# Reviewing a minibinder against a DUF433 protein

The binder covered a surface of the DUF433 domain-containing protein from a Chloroflexota bacterium where helices met loops. The helices offered a tryptophan, a methionine and an acidic edge, while the loops contributed histidine, basic and nonpolar side chains. All structures and outcomes here were computed rather than measured.

Target sequence: MSGNGRHLLGRYIVADPAICHGKPTFRGTRIMVWQVLDMLAEGLAWETIIEECHNSIGKDAIAEAIKLSGQAFIMHADEFALEPVAA

Starting binder, 94 residues: SIKEVIEAYRNLVIGGEEGTSLYELAKPYASLERKIKLAMLVDSWNDAREDYQKAKAKGEEAVDKFKKDNAFNIGFFRNQLKSIIEELEKEYLQ

Computed backbone of the complex, before any changes:
Amino acid sequence: MSGNGRHLLGRYIVADPAICHGKPTFRGTRIMVWQVLDMLAEGLAWETIIEECHNSIGKDAIAEAIKLSGQAFIMHADEFALEPVAA
Amino acid sequence: SIKEVIEAYRNLVIGGEEGTSLYELAKPYASLERKIKLAMLVDSWNDAREDYQKAKAKGEEAVDKFKKDNAFNIGFFRNQLKSIIEELEKEYLQ
Repeated sequence: MSGNGRHLLGRYIVADPAICHGKPTFRGTRIMVWQVLDMLAEGLAWETIIEECHNSIGKDAIAEAIKLSGQAFIMHADEFALEPVAA
Repeated sequence: SIKEVIEAYRNLVIGGEEGTSLYELAKPYASLERKIKLAMLVDSWNDAREDYQKAKAKGEEAVDKFKKDNAFNIGFFRNQLKSIIEELEKEYLQ
């Protein structure tokens, strides 16, 4: 099965151009990874996040999202400079 | 002004204008954390708005499907906008 531009980023996370314009989402949902990370950053417990997502994702999916995001940050850290330092 | 920023957040609707100018208008009042959240929110909002416009062009059945498929995201966006407005009002208007 070949999806045009569809990429499995992990066991639970996919980038599919037909879903949220290719932003990383949890497989089988339209829930974007960034939304779950934002809920974590706001201090929501994992069980609360799962309830907000109507039990469509589990703790393994949340853990994968965190790990993949950490890896992406390490690989692309220099792209995260919001204000360049004047020389 | 901060009042212009708060008004812009209140007027952000899925069928209206793009959220890109909101980022530029809000930038002087944003902490780093708020800038990060605003960038992701505006980008995702513009995607949803584009999809809504496509559904609207196809007809009422497509719009109904859009609303069903995006119910979680629309609710999420509305809650985030409400939270940002409340935070800004508390911080700057007291």

The binder's third helix ran from target Asp38 and Glu42, across Trp34, to the loop bearing His21 and Lys23. Its fourth helix met the target around Arg30, Ile31, Gln35 and Met39.

## Step 1: K37H/D47L/F72Q

In this model, K37H/D47L/F72Q appeared to leave the binder far worse at binding than the starting design, which remained the current lead. Binder Lys37 had formed salt bridges with target Asp38 and Glu42, Asp47 had engaged target His21 and Lys23, and Phe72 had rested against target Ile31 and Cys53. The variant could not be placed reliably, plausibly because it gave up both charge pairing and nonpolar packing.

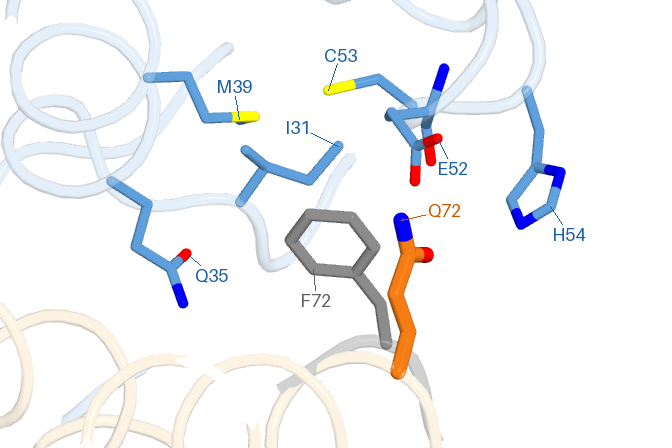
F72Q overlaid on the earlier pose, with the old side chain gray, the new one orange, and target residues including Ile31 and Cys53 blue. These views use one predicted model apiece and draw its polar contacts as dashes; some don't hold up in repeat predictions, and the text doesn't count them.

## Step 2: M40Q/F72M/F76L

The binder carrying M40Q/F72M/F76L underperformed the current lead in predicted binding. Binder Met40 and Phe76 had both lain against target Trp34, with Phe76 also reaching target Gln35 and Met39. No dependable pose emerged, but a polar glutamine and the loss of two aromatic rings may have left this nonpolar patch less well covered.

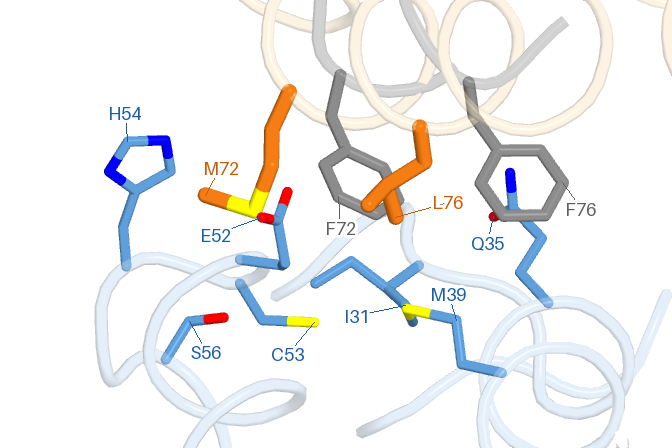
F72M and F76L near target Ile31, Gln35, Met39 and Cys53.

## Step 3: M40D/D43Q/E50L

Given M40D/D43Q/E50L, the variant was expected to fall far short of the current lead in binding. Binder Asp43 had paired with target Lys23, and Glu50 had touched target His21. The new contacts were uncertain, although replacing binder Met40 with a short, charged side chain probably suited the target's Trp34 ring poorly.

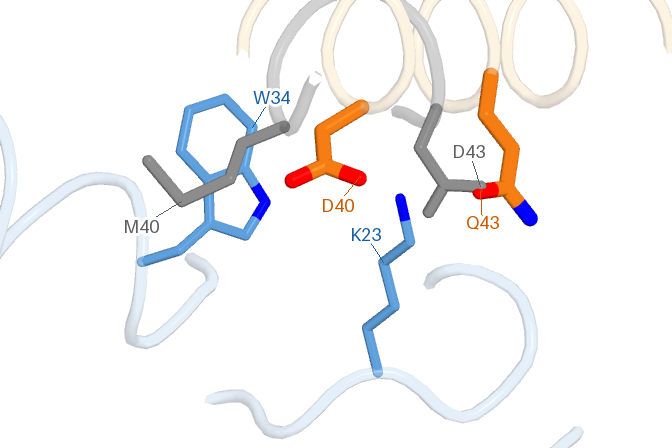
M40D and D43Q with target Lys23 and Trp34.

## Step 4: D43S/A71N/N79S

D43S/A71N/N79S was expected to improve binding, and the variant became the current lead. Binder Ser43 replaced the salt bridge to target Lys23 with a hydrogen bond, while positions 71 and 79 made no persistent contact before or after. Elsewhere, binder Phe77 gained packing against target Met32. The smaller serine may have let the helices settle differently, but no single mutation could be credited.

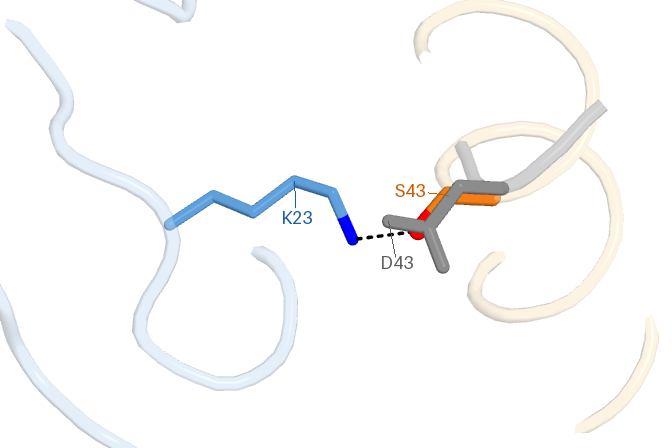
D43S beside target Lys23.

## Step 5: D47T/D69Y/N70Y

The D47T/D69Y/N70Y change seemed to hurt predicted binding badly. Binder Asn70 had hydrogen-bonded to target Arg30, which Asp69 only grazed. Threonine lacked the charge that binder Asp47 had offered target Lys23, and two tyrosines may have crowded the target arginine, though the variant's placement was too uncertain to tell.

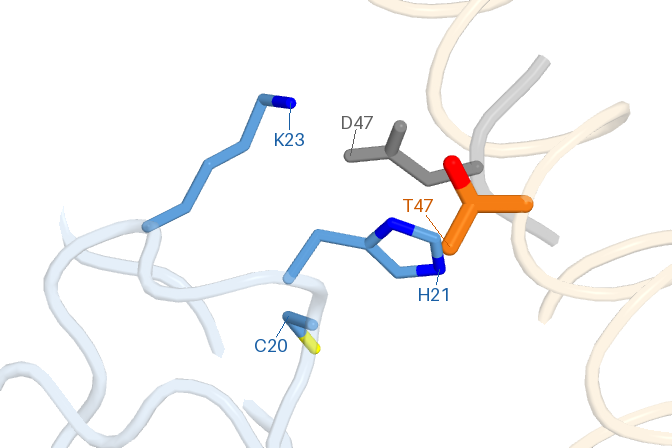
D47T overlaid on the earlier pose, with target Cys20, His21 and Lys23.

## Step 6: E33Q/K37E/D47N

In this model, E33Q/K37E/D47N appeared to leave the binder much worse at binding. Gln33 removed a binder negative charge near target Glu42, but Glu37 introduced one where lysine had paired with the target's acidic edge. Binder Asn47 also gave up the charge facing target Lys23. No reliable pose resulted, suggesting that these costs outweighed any relief.

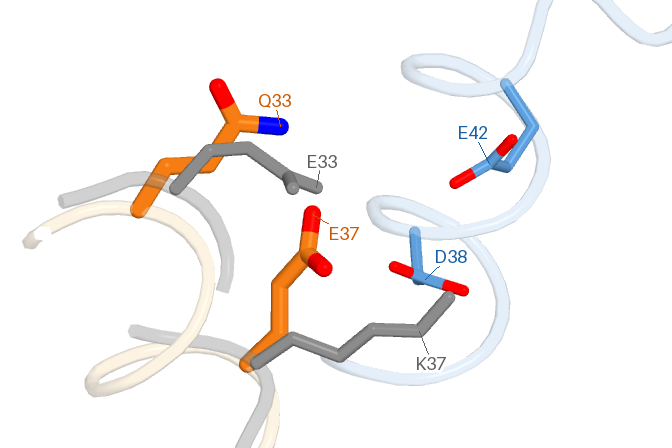
K37E and E33Q overlaid on the earlier pose, with target Asp38 and Glu42.

## Step 7: A30L/Q53L/E87K

The binder carrying A30L/Q53L/E87K far outperformed the current lead in predicted binding and replaced it. Binder position 30 lay in a loop, 53 in the third helix and 87 in the fourth. None touched the target consistently before or after, so the contacts did not explain the gain. An effect on the binder's own fold or overall charge was possible.

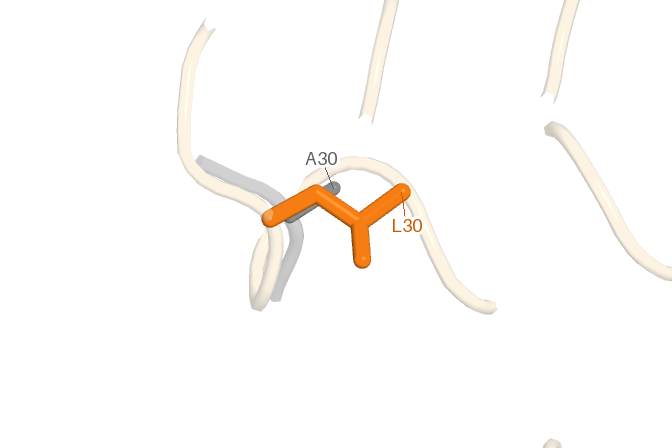
A30L, with no target residue near enough to draw.

## Step 8: S43D/S44L/Q80K

Given S43D/S44L/Q80K, the variant was expected to bind less well than the current lead. Binder Asp43 restored the salt bridge to target Lys23, and Lys80 formed one with target Glu42, where glutamine had only brushed target Asp38. Binder Leu44 kept serine's packing against target Met32 and Trp34 but lost its hydrogen bond to the tryptophan. Contacts from binder Asn70 to target Arg30 and from Phe76 to target Met39 also disappeared. The added charge pairs apparently did not compensate.

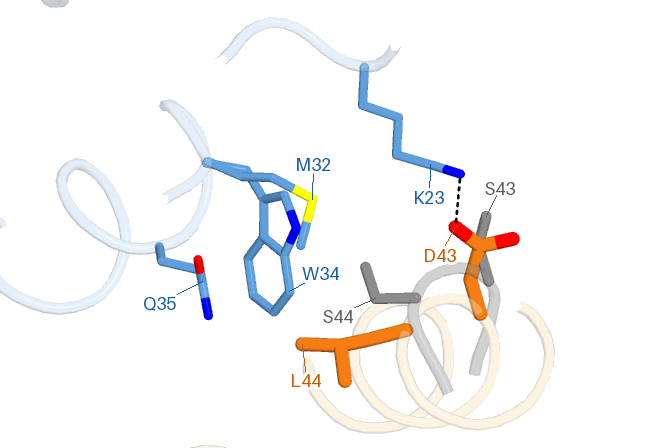
S44L and S43D with target Lys23, Met32, Trp34 and Gln35.

## Step 9: K35M/S44N/D69E

K35M/S44N/D69E was expected to weaken binding sharply. Binder Met35 lost lysine's salt bridge to target Glu83, while Glu69, like aspartate, merely grazed target Arg30. Binder Asn44 kept serine's contacts and added a hydrogen bond to target Lys23, but binder Ser43 lost its own bond to that lysine. The missing salt bridge, this rearrangement, or both may have been responsible.

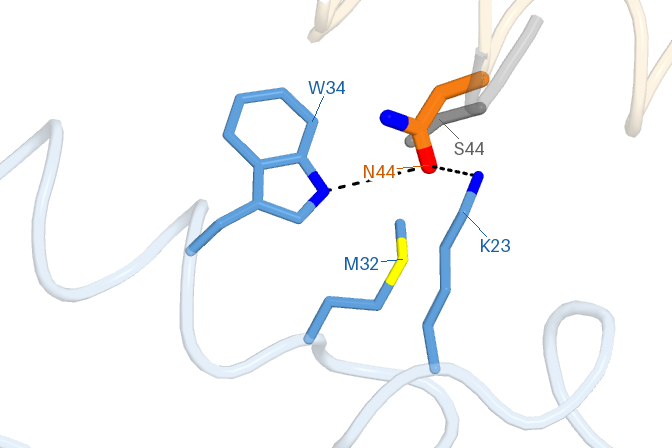
S44N with target Lys23, Met32 and Trp34.

## Step 10: K35H/L41Q/F76R

The K35H/L41Q/F76R change seemed to do considerable harm to modelled binding. Binder Leu41 and Phe76 had leaned against target Trp34, and Lys35 had paired with target Glu83. The variant had no trustworthy pose. Glutamine and arginine are costly to shield from water and likely made poor substitutes at a nonpolar contact.

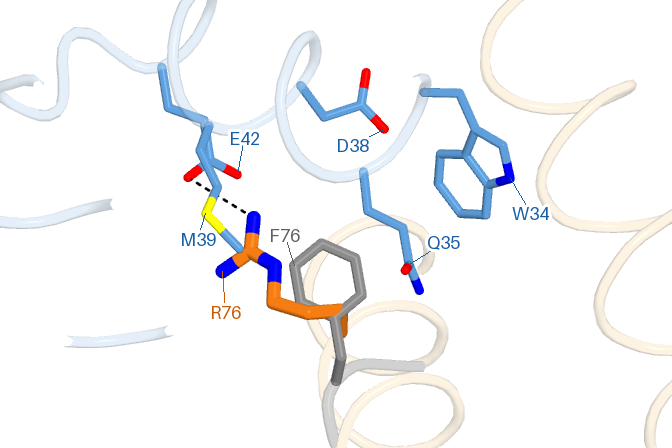
F76R among target Trp34, Gln35, Asp38, Met39 and Glu42.

## Step 11: E33D/L41I/D47H

In this model, E33D/L41I/D47H appeared to make binding far weaker. Binder Asp33 retained the negative charge that had sat near target Glu42, and Ile41 reshaped a side chain that had met target Trp34. The least conservative mutation was D47H, since histidine could not form aspartate's salt bridge with target Lys23. Without a settled pose, its role remained an inference.

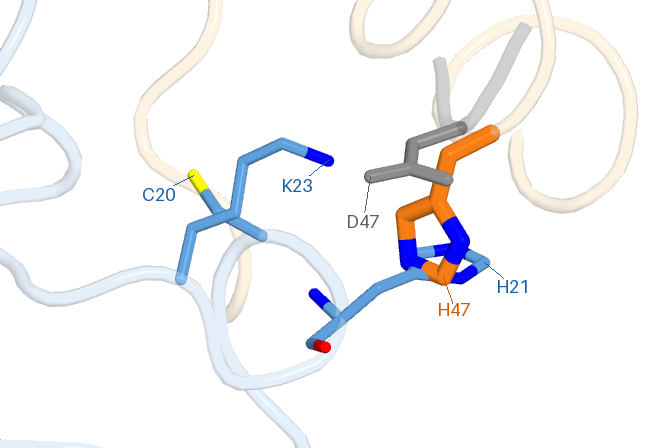
D47H overlaid on the earlier pose, with target Cys20, His21 and Lys23.

## Step 12: S44Y/D47Y/F76H

The binder carrying S44Y/D47Y/F76H greatly underperformed the current lead in predicted binding. Bulky rings replaced the short binder side chains that had bonded to target Trp34 and Lys23, while histidine made binder position 76 more polar. Crowding was a plausible cause, but the new arrangement could not be established.

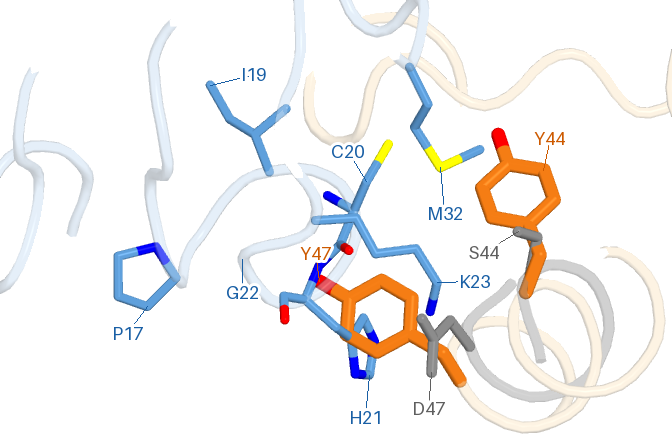
D47Y and S44Y overlaid on the earlier pose, near target His21, Lys23 and Met32.

## Step 13: K37E/D47E/F72K

Given K37E/D47E/F72K, the variant was expected to fall well short of the current lead in binding. Binder Glu47 kept its charge on a longer side chain, Glu37 reversed the charge facing target Asp38 and Glu42, and Lys72 replaced the ring against target Ile31. Repulsion and lost packing could explain why no clear pose emerged.

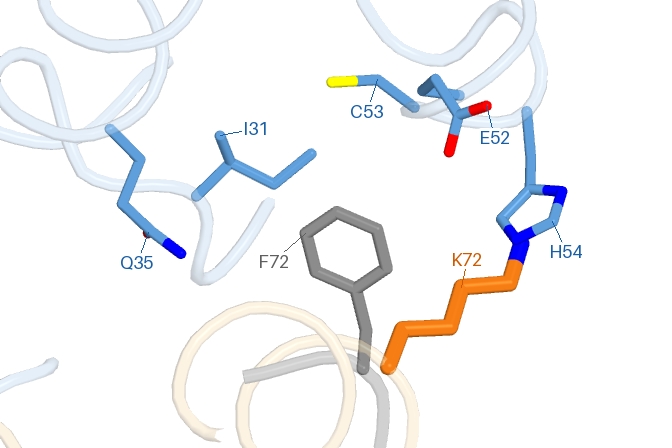
F72K overlaid on the earlier pose, near target Ile31, Cys53 and His54.

## Step 14: K37E/L41I/E50D

K37E/L41I/E50D was expected to weaken binding greatly. Binder Ile41 and Asp50 were conservative replacements for residues touching target Trp34 and His21, respectively. The pose was uncertain even with binder Asp47 intact, making charge reversal opposite the target's acidic edge the likeliest cause, though it was not tested alone.

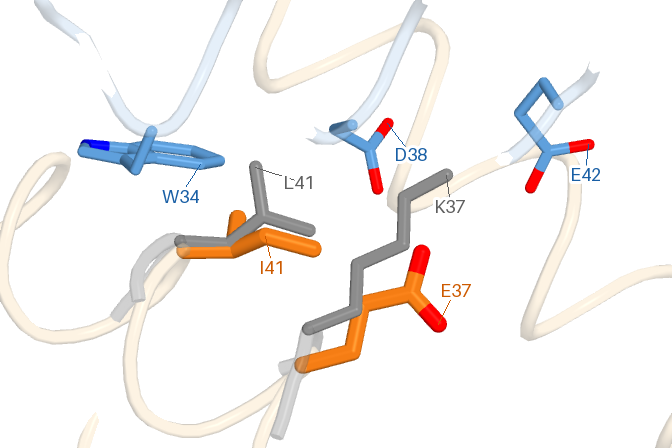
K37E and L41I with target Trp34, Asp38 and Glu42.

## Step 15: E50D/D69Q/F72E

The E50D/D69Q/F72E change seemed to hurt computed binding severely. Binder Asp50 still touched target His21, and Gln69 turned a glancing contact with target Arg30 into packing and a backbone hydrogen bond. Binder Glu72 exchanged packing against target Ile31 for a hydrogen bond to target His54, and Phe76 lost contact with target Met39. The new polar bonds were apparently a poor trade for nonpolar coverage.

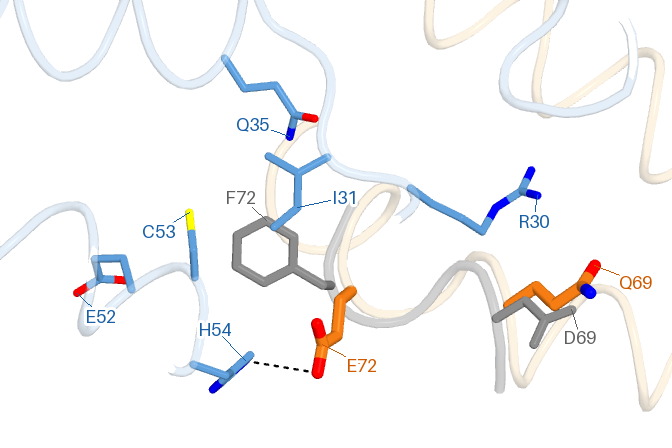
F72E and D69Q near target Arg30, Ile31 and His54.

## Step 16: L32K/K35F/D47N

In this model, L32K/K35F/D47N appeared to leave the binder far worse at binding. Binder Leu32 had no lasting target contact in the current lead, but Lys35 and Asp47 had paired with target Glu83 and Lys23, respectively. Neutralizing both may explain why the variant could not be positioned with confidence.

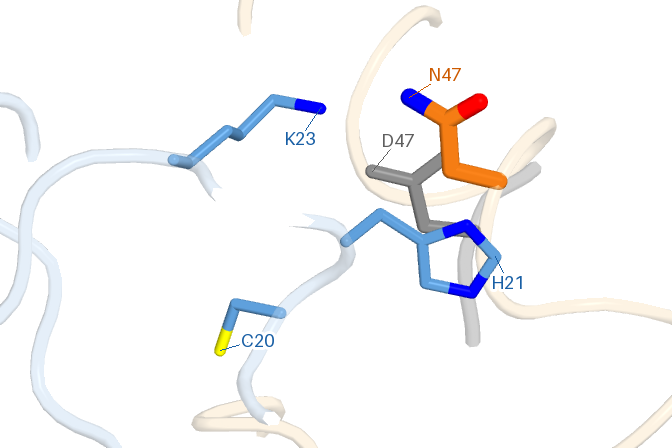
D47N overlaid on the earlier pose, with target Cys20, His21 and Lys23.

## The resulting design and what the predictions favored

The best design came from step 7 and carried A30L/D43S/Q53L/A71N/N79S/E87K. It was predicted to bind far better than the start, with a confidently modelled interface.

Final sequence: SIKEVIEAYRNLVIGGEEGTSLYELAKPYLSLERKIKLAMLVSSWNDAREDYLKAKAKGEEAVDKFKKDNNFNIGFFRSQLKSIIEKLEKEYLQ

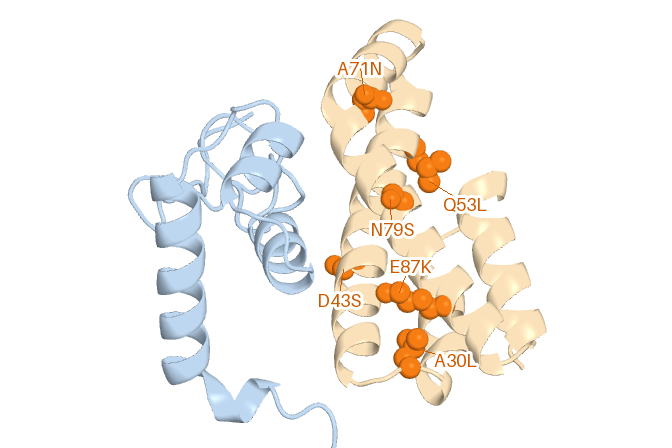
The final complex, with the target pale blue, the binder pale orange and side chains that differ from the start as orange spheres.

Because mutations always came in groups, preferences at single positions were inferred. The predictions favored a nonpolar center, with binder Met40, Leu41, Phe76 and Phe77 around target Trp34, and Phe72 against target Ile31. Beside it they favored small polar side chains, with binder Ser44 hydrogen-bonding to target Trp34 and Ser43 to target Lys23.

Around that center, they favored complementary charges: binder Lys37 facing target Asp38 and Glu42, Lys35 facing target Glu83, and Asp47 at target His21 and Lys23. Binder Asp51 and Asn73 supplied further hydrogen bonds but were never varied.

The predictions disfavored variants that replaced binder Asp47, reversed Lys37, enlarged Ser44 or put polar groups in the nonpolar center. They favored keeping those contacts intact while varying positions largely outside the interface.